# Editing a minibinder against a C4 zinc finger protein

Our target was a topoisomerase DNA-binding C4 zinc finger domain-containing protein from Eubacteriales.

Target sequence: MNEFIREGWQDCDNCGKEYLVRKVKYPITDSAHTINCPYCYAIVGKVPKGTDDYDLLTKEEMLRRQEDYNSRPECPECGKKMVIREGYSKFWGCSNFPTCNGSRKIQE

Starting minibinder: SINDLVKKYFGLTDVTLDNFSSFEDFIKEIIKIAKEKLKKMGGKERKEKDKKYKKGIKMLYKEFEYENNPPQ

Predicted structure:
Amino acid sequence: MNEFIREGWQDCDNCGKEYLVRKVKYPITDSAHTINCPYCYAIVGKVPKGTDDYDLLTKEEMLRRQEDYNSRPECPECGKKMVIREGYSKFWGCSNFPTCNGSRKIQE
Amino acid sequence: SINDLVKKYFGLTDVTLDNFSSFEDFIKEIIKIAKEKLKKMGGKERKEKDKKYKKGIKMLYKEFEYENNPPQ
């Protein structure tokens, strides 16, 4: 159990607003530091030195990211979501590239 | 966008995810370039840029993660 920082929806003790905590592991080591409410910036936790860190999102940012994801087409080869990529020109590339090489032209 | 983040944090315009066979190779190259730049710096400047580069790497990784697994 991670006693310092809990993942998921949390309430800020300072401003009362609800924020989302998501743990992310990085390919670099960072020094110990605090994490802060995304609304009022009050300290809500401490992260030890290491490769783990946490992203704290407002509800609005979480919803924006979900809406963006849901708006993207699905790969015709594997069904995973596509992302805008740039080769010679912009196109939809599979999020599972290079395991999947599915692509779509951007509709004009 | 990932390309915008590379430009913002590292000042690189020709290092794009599309030029690599994986995100892991892309990040390794970015880390390599950042380490090389830091070797040419000293004192206060090196410390400030190290912070900026670490933040940039975290932003790139987070953005890539959310492209595939949006927060809920």

Every structure and every change in binding was computed, not measured.

## Phe64→Arg and Glu67→Gln

We begin in the binder's third helix. Phe64 had no steady partner, while Glu67 touched the target's Val83 and hydrogen-bonded through its backbone to Arg72. The predicted result of this pair: a better binder, which became our baseline.

Arg64 hydrogen-bonded to the target's backbone at Ser95 and Phe97 and lay against Asn96. Gln67 kept the old contacts and added Ser95. Arginine's long reach and hydrogen-bond donors probably suited that loop, though we cannot divide the credit between the edits.

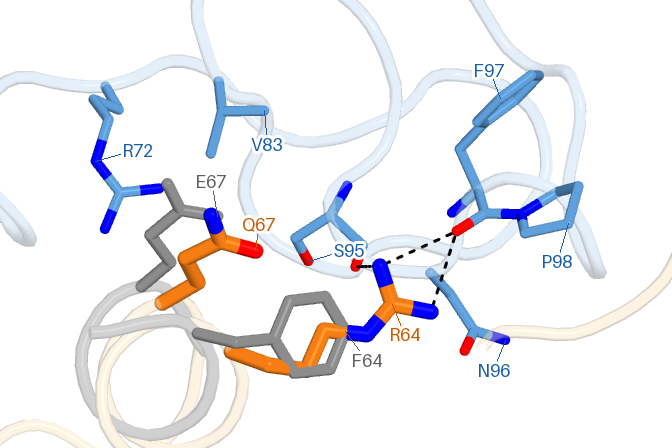
Phe64→Arg and Glu67→Gln near the target's Arg72, Val83 and Ser95 to Pro98, with old side chains gray, new ones orange and target residues blue. In every panel, a dashed line is a polar contact in that particular model; the text counts only contacts that most of the models share.

## Thr13→Lys and Lys55→Arg

Neither Thr13, in a binder loop, nor Lys55, in the third helix, made lasting contact. With both edits, the binder was predicted to grip the target about the same. The new side chains found no partners either, and the baseline stayed.

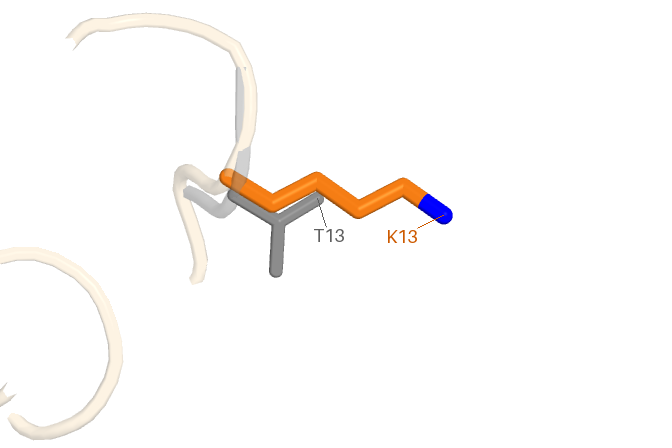
Thr13→Lys, with no target residue close enough to draw.

## Pro70→Phe

In the binder's tail, Pro70 rested against the target's Gln66 and Tyr69, its backbone bonded to Arg22. The binder with Pro70→Phe was predicted to underperform the baseline badly.

Phenylalanine touched the target's Arg22, Leu57, Met62 and Arg65, but the backbone bond vanished, as did the hydrogen bond from binder Tyr66 to target Asp55. Proline's compact, rigid ring may have held the tail in place.

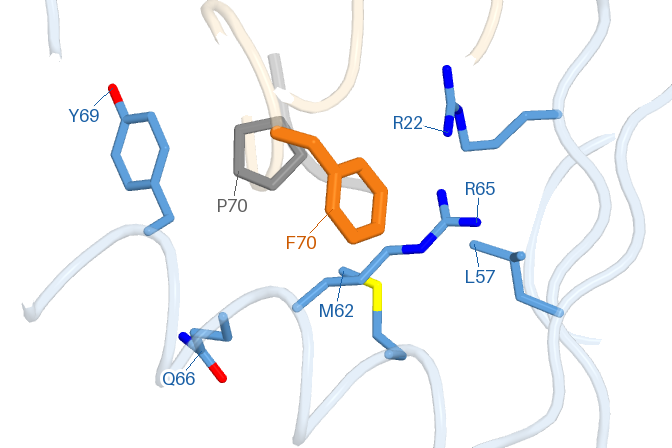
Pro70→Phe among the target's Arg22, Leu57, Met62, Arg65, Gln66 and Tyr69.

## Lys35→Asp

Lys35, in the binder's second helix, had no regular contact with the target. The Lys35→Asp variant showed essentially unchanged predicted binding. Aspartate made no contact either, presumably why reversing the charge mattered so little. We left it behind.

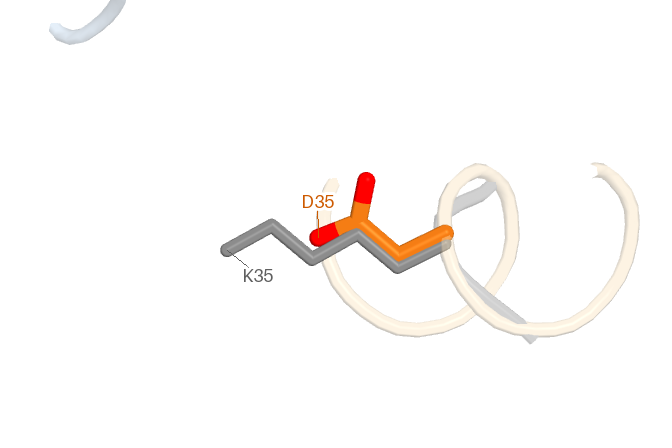
Lys35→Asp, with no target residue within drawing range.

## Ile57→Leu and Glu63→Leu

Back in the third helix, Ile57 leaned on the target's Pro27 and Ile28, and Glu63 formed a salt bridge with its Arg65. As far as predicted binding went, this pair was severely detrimental.

Leu57 touched only Ile28, Leu63 had no stable partner, and binder Tyr66 lost target Arg22 and Asp55. The altered shape, the missing charge or both could have been responsible.

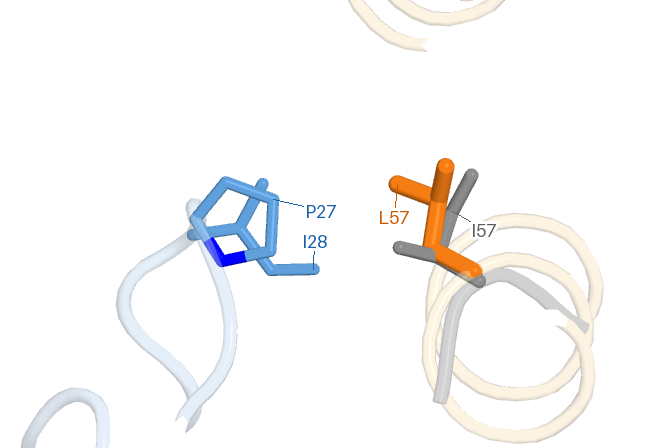
Ile57→Leu beside the target's Pro27 and Ile28.

## Leu17→Trp and Tyr66→Phe

The binder's loop residue Leu17 touched the target's Phe97 and Pro98. Its helical Tyr66 lay against target Arg22, Asp55 and Arg65, hydrogen-bonding to Asp55. The prediction for these edits: a much worse binder.

Trp17 kept only Pro98, and Phe66 only Arg65. Removing tyrosine's hydroxyl plausibly cost an anchor, but the bulky tryptophan may have shared the blame.

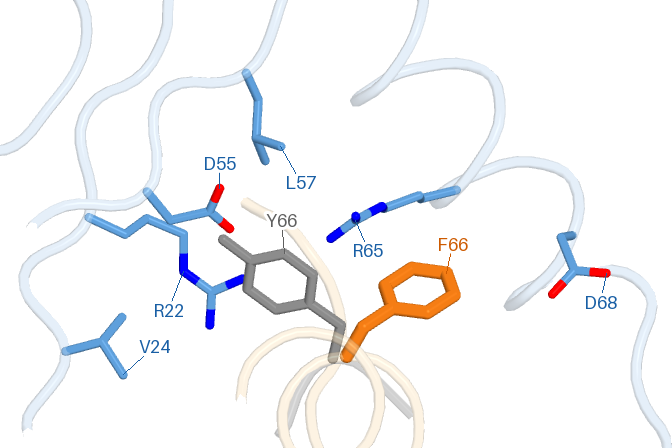
Tyr66→Phe near the target's Arg22, Asp55, Leu57 and Arg65.

## Ser22→His and Arg64→Val

Ser22, in a binder loop, grazed the target's Pro98 and Thr99, while Arg64 bonded to the backbone of that same target loop. With these edits, the binder was expected to grip less well.

His22 settled against Pro98, but Val64 made no steady contact, and binder Leu17 lost its hold. Valine's side chain cannot donate hydrogen bonds, a likely explanation, although it was not tested alone.

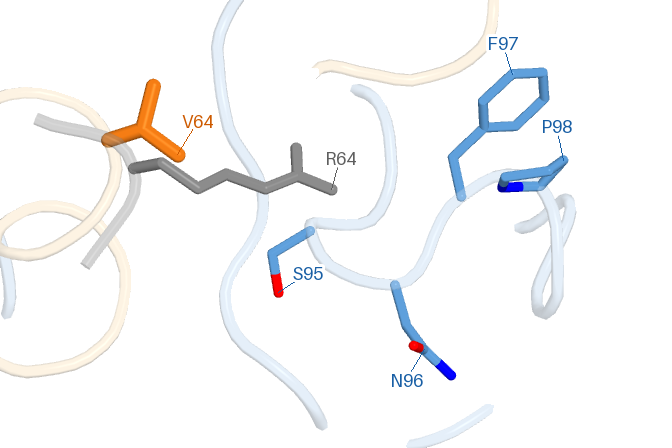
Arg64→Val by the target's Ser95, Asn96, Phe97 and Pro98.

## Thr13→Lys

Here the binder's Thr13, which had no target partner, changed on its own. The binder with Thr13→Lys roughly matched the baseline in predicted binding. Lysine again stayed clear of the target, and we kept threonine.

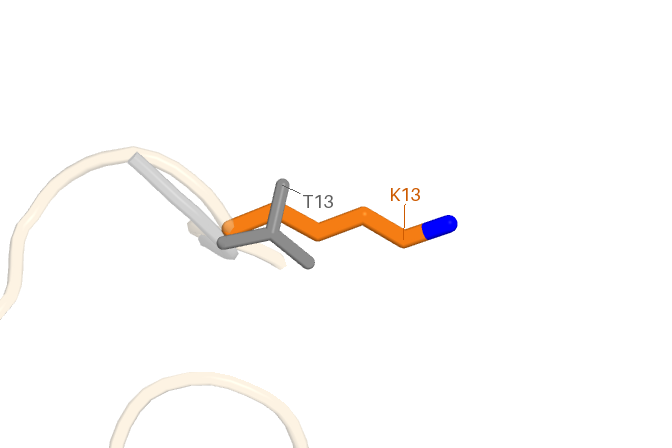
Thr13→Lys, with no target residue near enough to show.

## Ser21→Lys

The binder's loop residue Ser21 only brushed the target's Pro98 and Thr99. The Ser21→Lys variant showed about the same computed binding and was not kept. Lysine's contact was equally faint, so its length and charge apparently found no use.

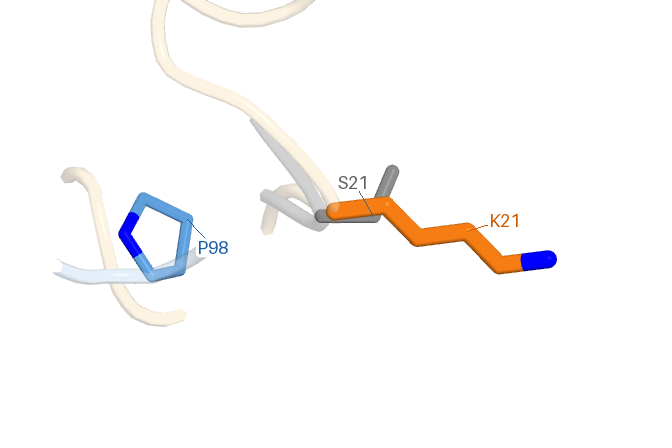
Ser21→Lys near the target's Pro98.

## Leu60→Ile

Leu60 sat in the binder's third helix without steadily touching the target. For predicted binding, Leu60→Ile was beneficial, and it joined the baseline.

Isoleucine had no target partner either. Binder Lys58 picked up target Ile28, but that had also happened with Lys35→Asp, to no benefit. The contacts did not explain this gain.

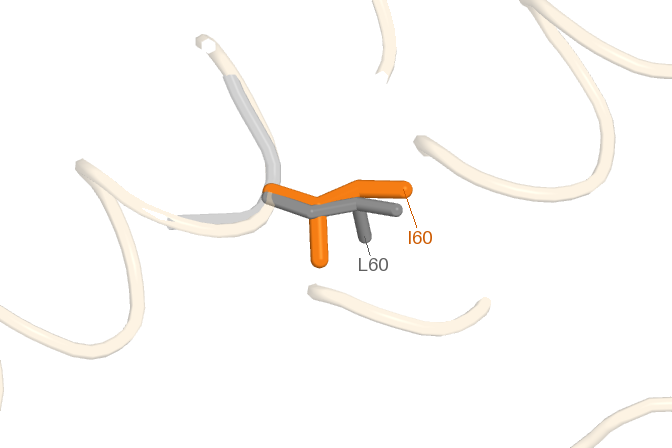
Leu60→Ile, with no target residue close enough to appear.

## Tyr66→Lys

Recall that binder Tyr66 touched the target's Arg22 and Arg65 and hydrogen-bonded to Asp55. Tyr66→Lys, by prediction: a far worse binder.

You might have expected lysine to pair with Asp55. Instead it touched only Arg65 and sat near the target's own Arg64, a like charge. The binder's Asn69 and Pro70 also lost their backbone bonds to target Arg22. Losing the hydroxyl-bearing ring probably hurt, perhaps compounded by repulsion.

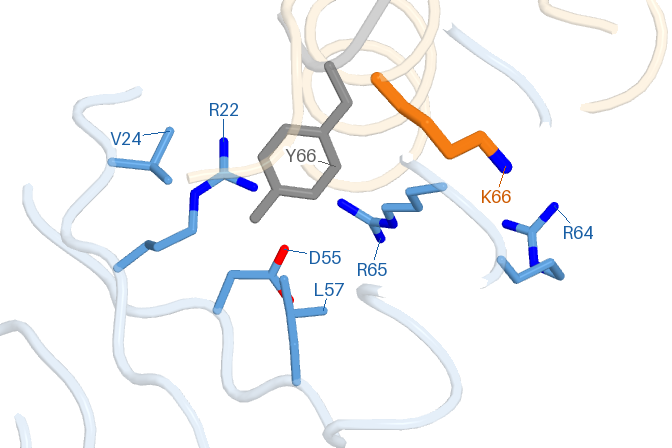
Tyr66→Lys near the target's Arg22, Asp55, Arg64 and Arg65.

## Asp18→Leu

Asp18, in a binder loop, made a salt bridge with the target's Arg85 and touched Phe97. With Asp18→Leu, the modelled grip was about the same. Leucine kept Phe97 and gave up the bridge, suggesting that this charge pair was dispensable. The baseline stood.

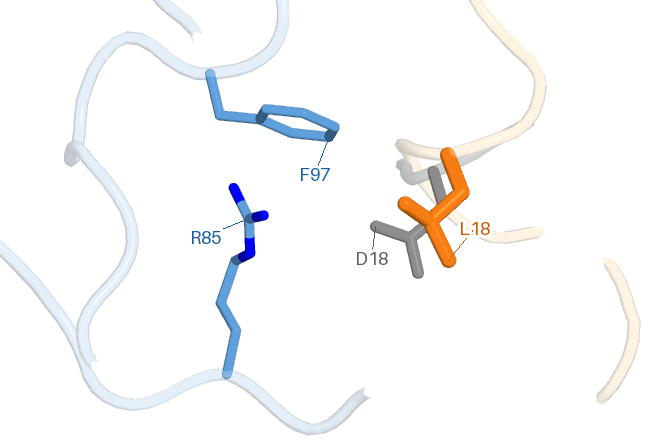
Asp18→Leu beside the target's Arg85 and Phe97.

## Leu17→Val

Next door, binder Leu17 lay against the target's Phe97 and Pro98. The binder with Leu17→Val was predicted to be level with the baseline, so leucine stayed.

The shorter valine lost both contacts, while binder Asp18 gained contacts with target Arg85 and Glu86. Either that compensated, or leucine had contributed little.

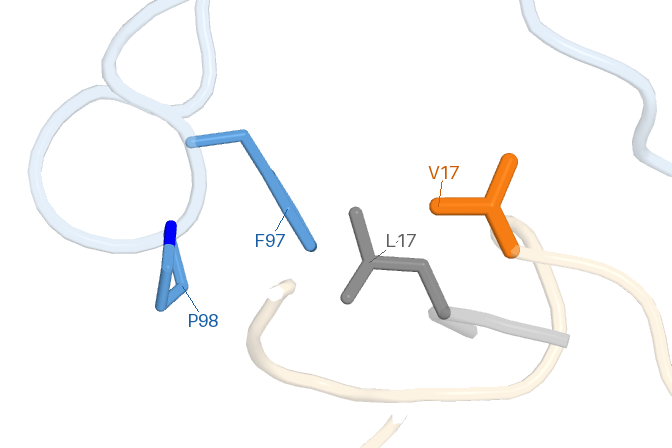
Leu17→Val near the target's Phe97 and Pro98.

## Lys58→Val and Arg64→Val

Binder Lys58 touched the target's Tyr26 and Ile28 and formed salt bridges with Asp30 and Asp53. Binder Arg64 bonded to the target's backbone at Ser95 and Phe97. This double variant showed far poorer predicted binding.

The complex could not be modelled with confidence, so we had no new contacts to read. Stripping long, charged side chains from two separate sites probably removed too much support.

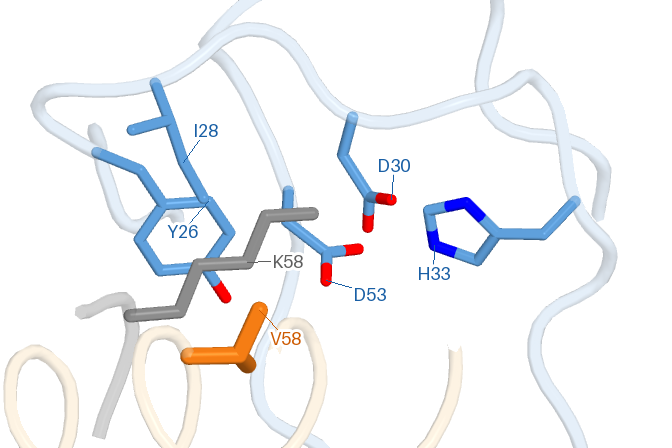
Lys58→Val near the target's Tyr26, Ile28, Asp30 and Asp53.

## Lys62→His and Pro70→Trp

Lys62, in the binder's third helix, paired with the target's Asp55, and Pro70 sat against its Gln66 and Tyr69. As far as computed binding went, these edits were strongly detrimental.

His62 hydrogen-bonded to target Tyr26 but lost the salt bridge. Trp70 spread across the target's helix, yet the backbone bonds from binder positions 69 and 70 to target Arg22 disappeared. As with phenylalanine, a big ring seemed a poor substitute for proline, though histidine may have contributed.

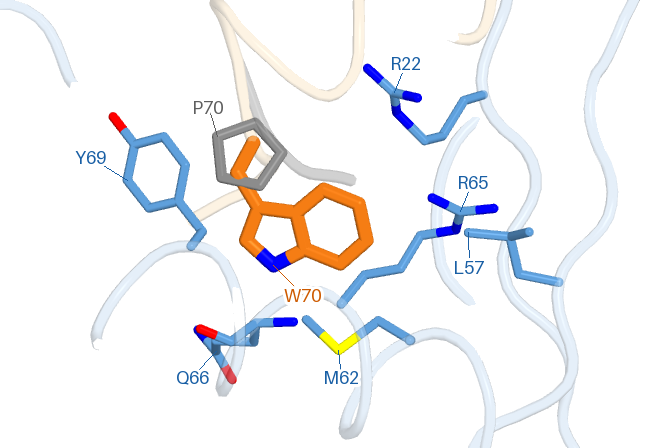
Pro70→Trp among the target's Arg22, Leu57, Met62, Arg65, Gln66 and Tyr69.

## Glu65→Leu

Glu65, in the binder's third helix, formed a salt bridge with the target's Arg22. The prediction for Glu65→Leu: a better binder, and our new baseline.

Leucine gave up the bridge and nestled against Val24 on a target strand. Covering that hydrophobic side chain was probably worth more than the charge pair, since charges must shed water to meet.

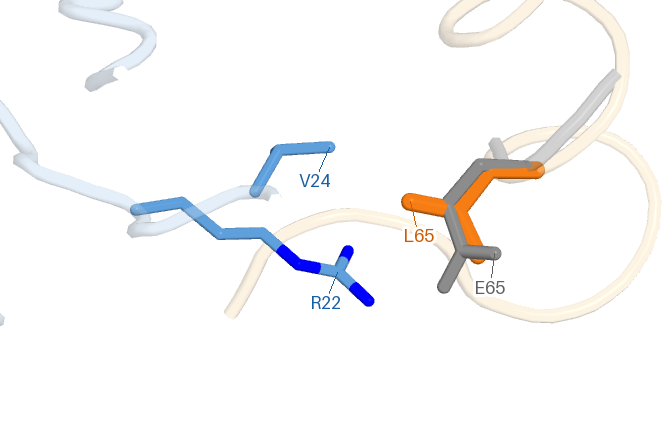
Glu65→Leu beside the target's Arg22 and Val24.

## Ile57→His

In this baseline, binder Ile57 rested on the target's Ile28. With Ile57→His, the binder was predicted to grip far worse.

Histidine still touched Ile28, but binder Lys58 no longer did, and more distant contacts slipped too. Together with the earlier leucine design, this suggested that the site preferred isoleucine's particular nonpolar shape.

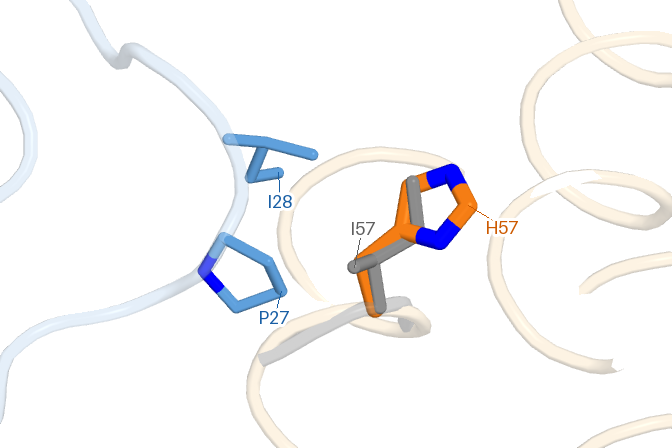
Ile57→His beside the target's Pro27 and Ile28.

## Tyr66→Arg and Gln67→Glu

Binder Tyr66 still held the target's Arg22, Asp55 and Arg65, while Gln67 contacted its Arg72, Val83 and Ser95. The binder with both edits was predicted to fall short of the baseline.

Arg66 lost Asp55 and sat near the target's like-charged Arg64 and Arg65. Glu67 gained a salt bridge to target Arg85, while binder Asp18 lost its own. Replacing tyrosine was the likelier cost, although the edits were not separated.

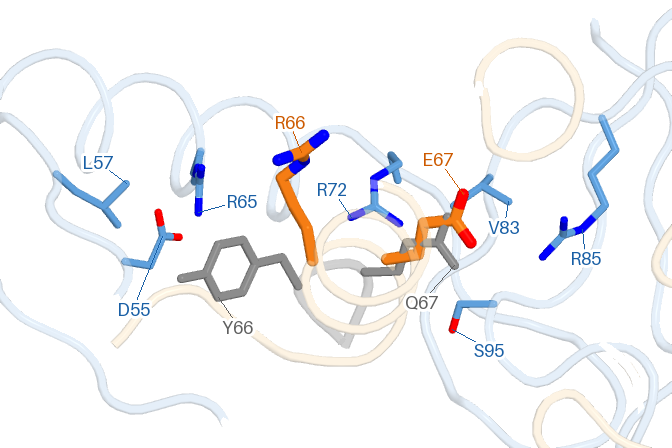
Tyr66→Arg and Gln67→Glu near the target's Asp55, Arg65, Val83 and Arg85.

## Ser21→Asn

Binder Ser21 still just skimmed the target's Pro98 and Thr99. The Ser21→Asn variant showed no real change in predicted binding and was not kept. Like lysine, asparagine hardly reached the target.

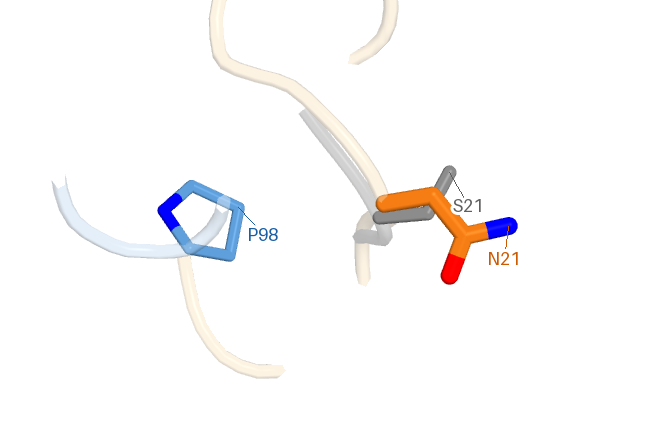
Ser21→Asn near the target's Pro98.

## What this target wanted

The best design carried Phe64→Arg, Glu67→Gln, Leu60→Ile and Glu65→Leu. It had a confidently modelled interface and was predicted to bind far better than the start.

Final sequence: SINDLVKKYFGLTDVTLDNFSSFEDFIKEIIKIAKEKLKKMGGKERKEKDKKYKKGIKMIYKERLYQNNPPQ

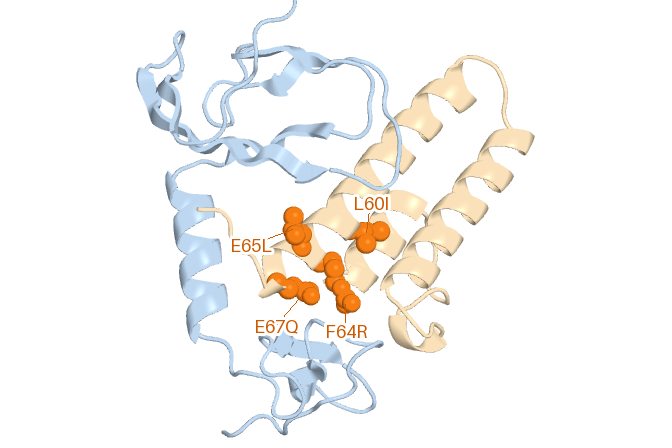
The final complex, target pale blue and binder pale orange, with side chains that differ from the start as orange spheres.

So what should you take home? The binder's third helix and tail carried most of the interface. The predictions favored isoleucine at 57 against target Ile28, leucine at 65 against target Val24, tyrosine at 66 bonding to target Asp55, and proline at 70 with its backbone bonded to target Arg22. Isoleucine at 60 helped for reasons unclear.

With less certainty, because these positions changed only in pairs, they favored Arg64 and Gln67 facing the target's loop around Ser95, Lys58 and Lys62 facing its aspartates, and Glu63 facing its Arg65. Binder positions 13, 18, 21, 35 and 55 tolerated the edits tried, and position 17 accepted valine.

The predictions argued against positive charge at binder position 66, histidine at 57 and large aromatic rings at 70, even when those rings touched more of the target.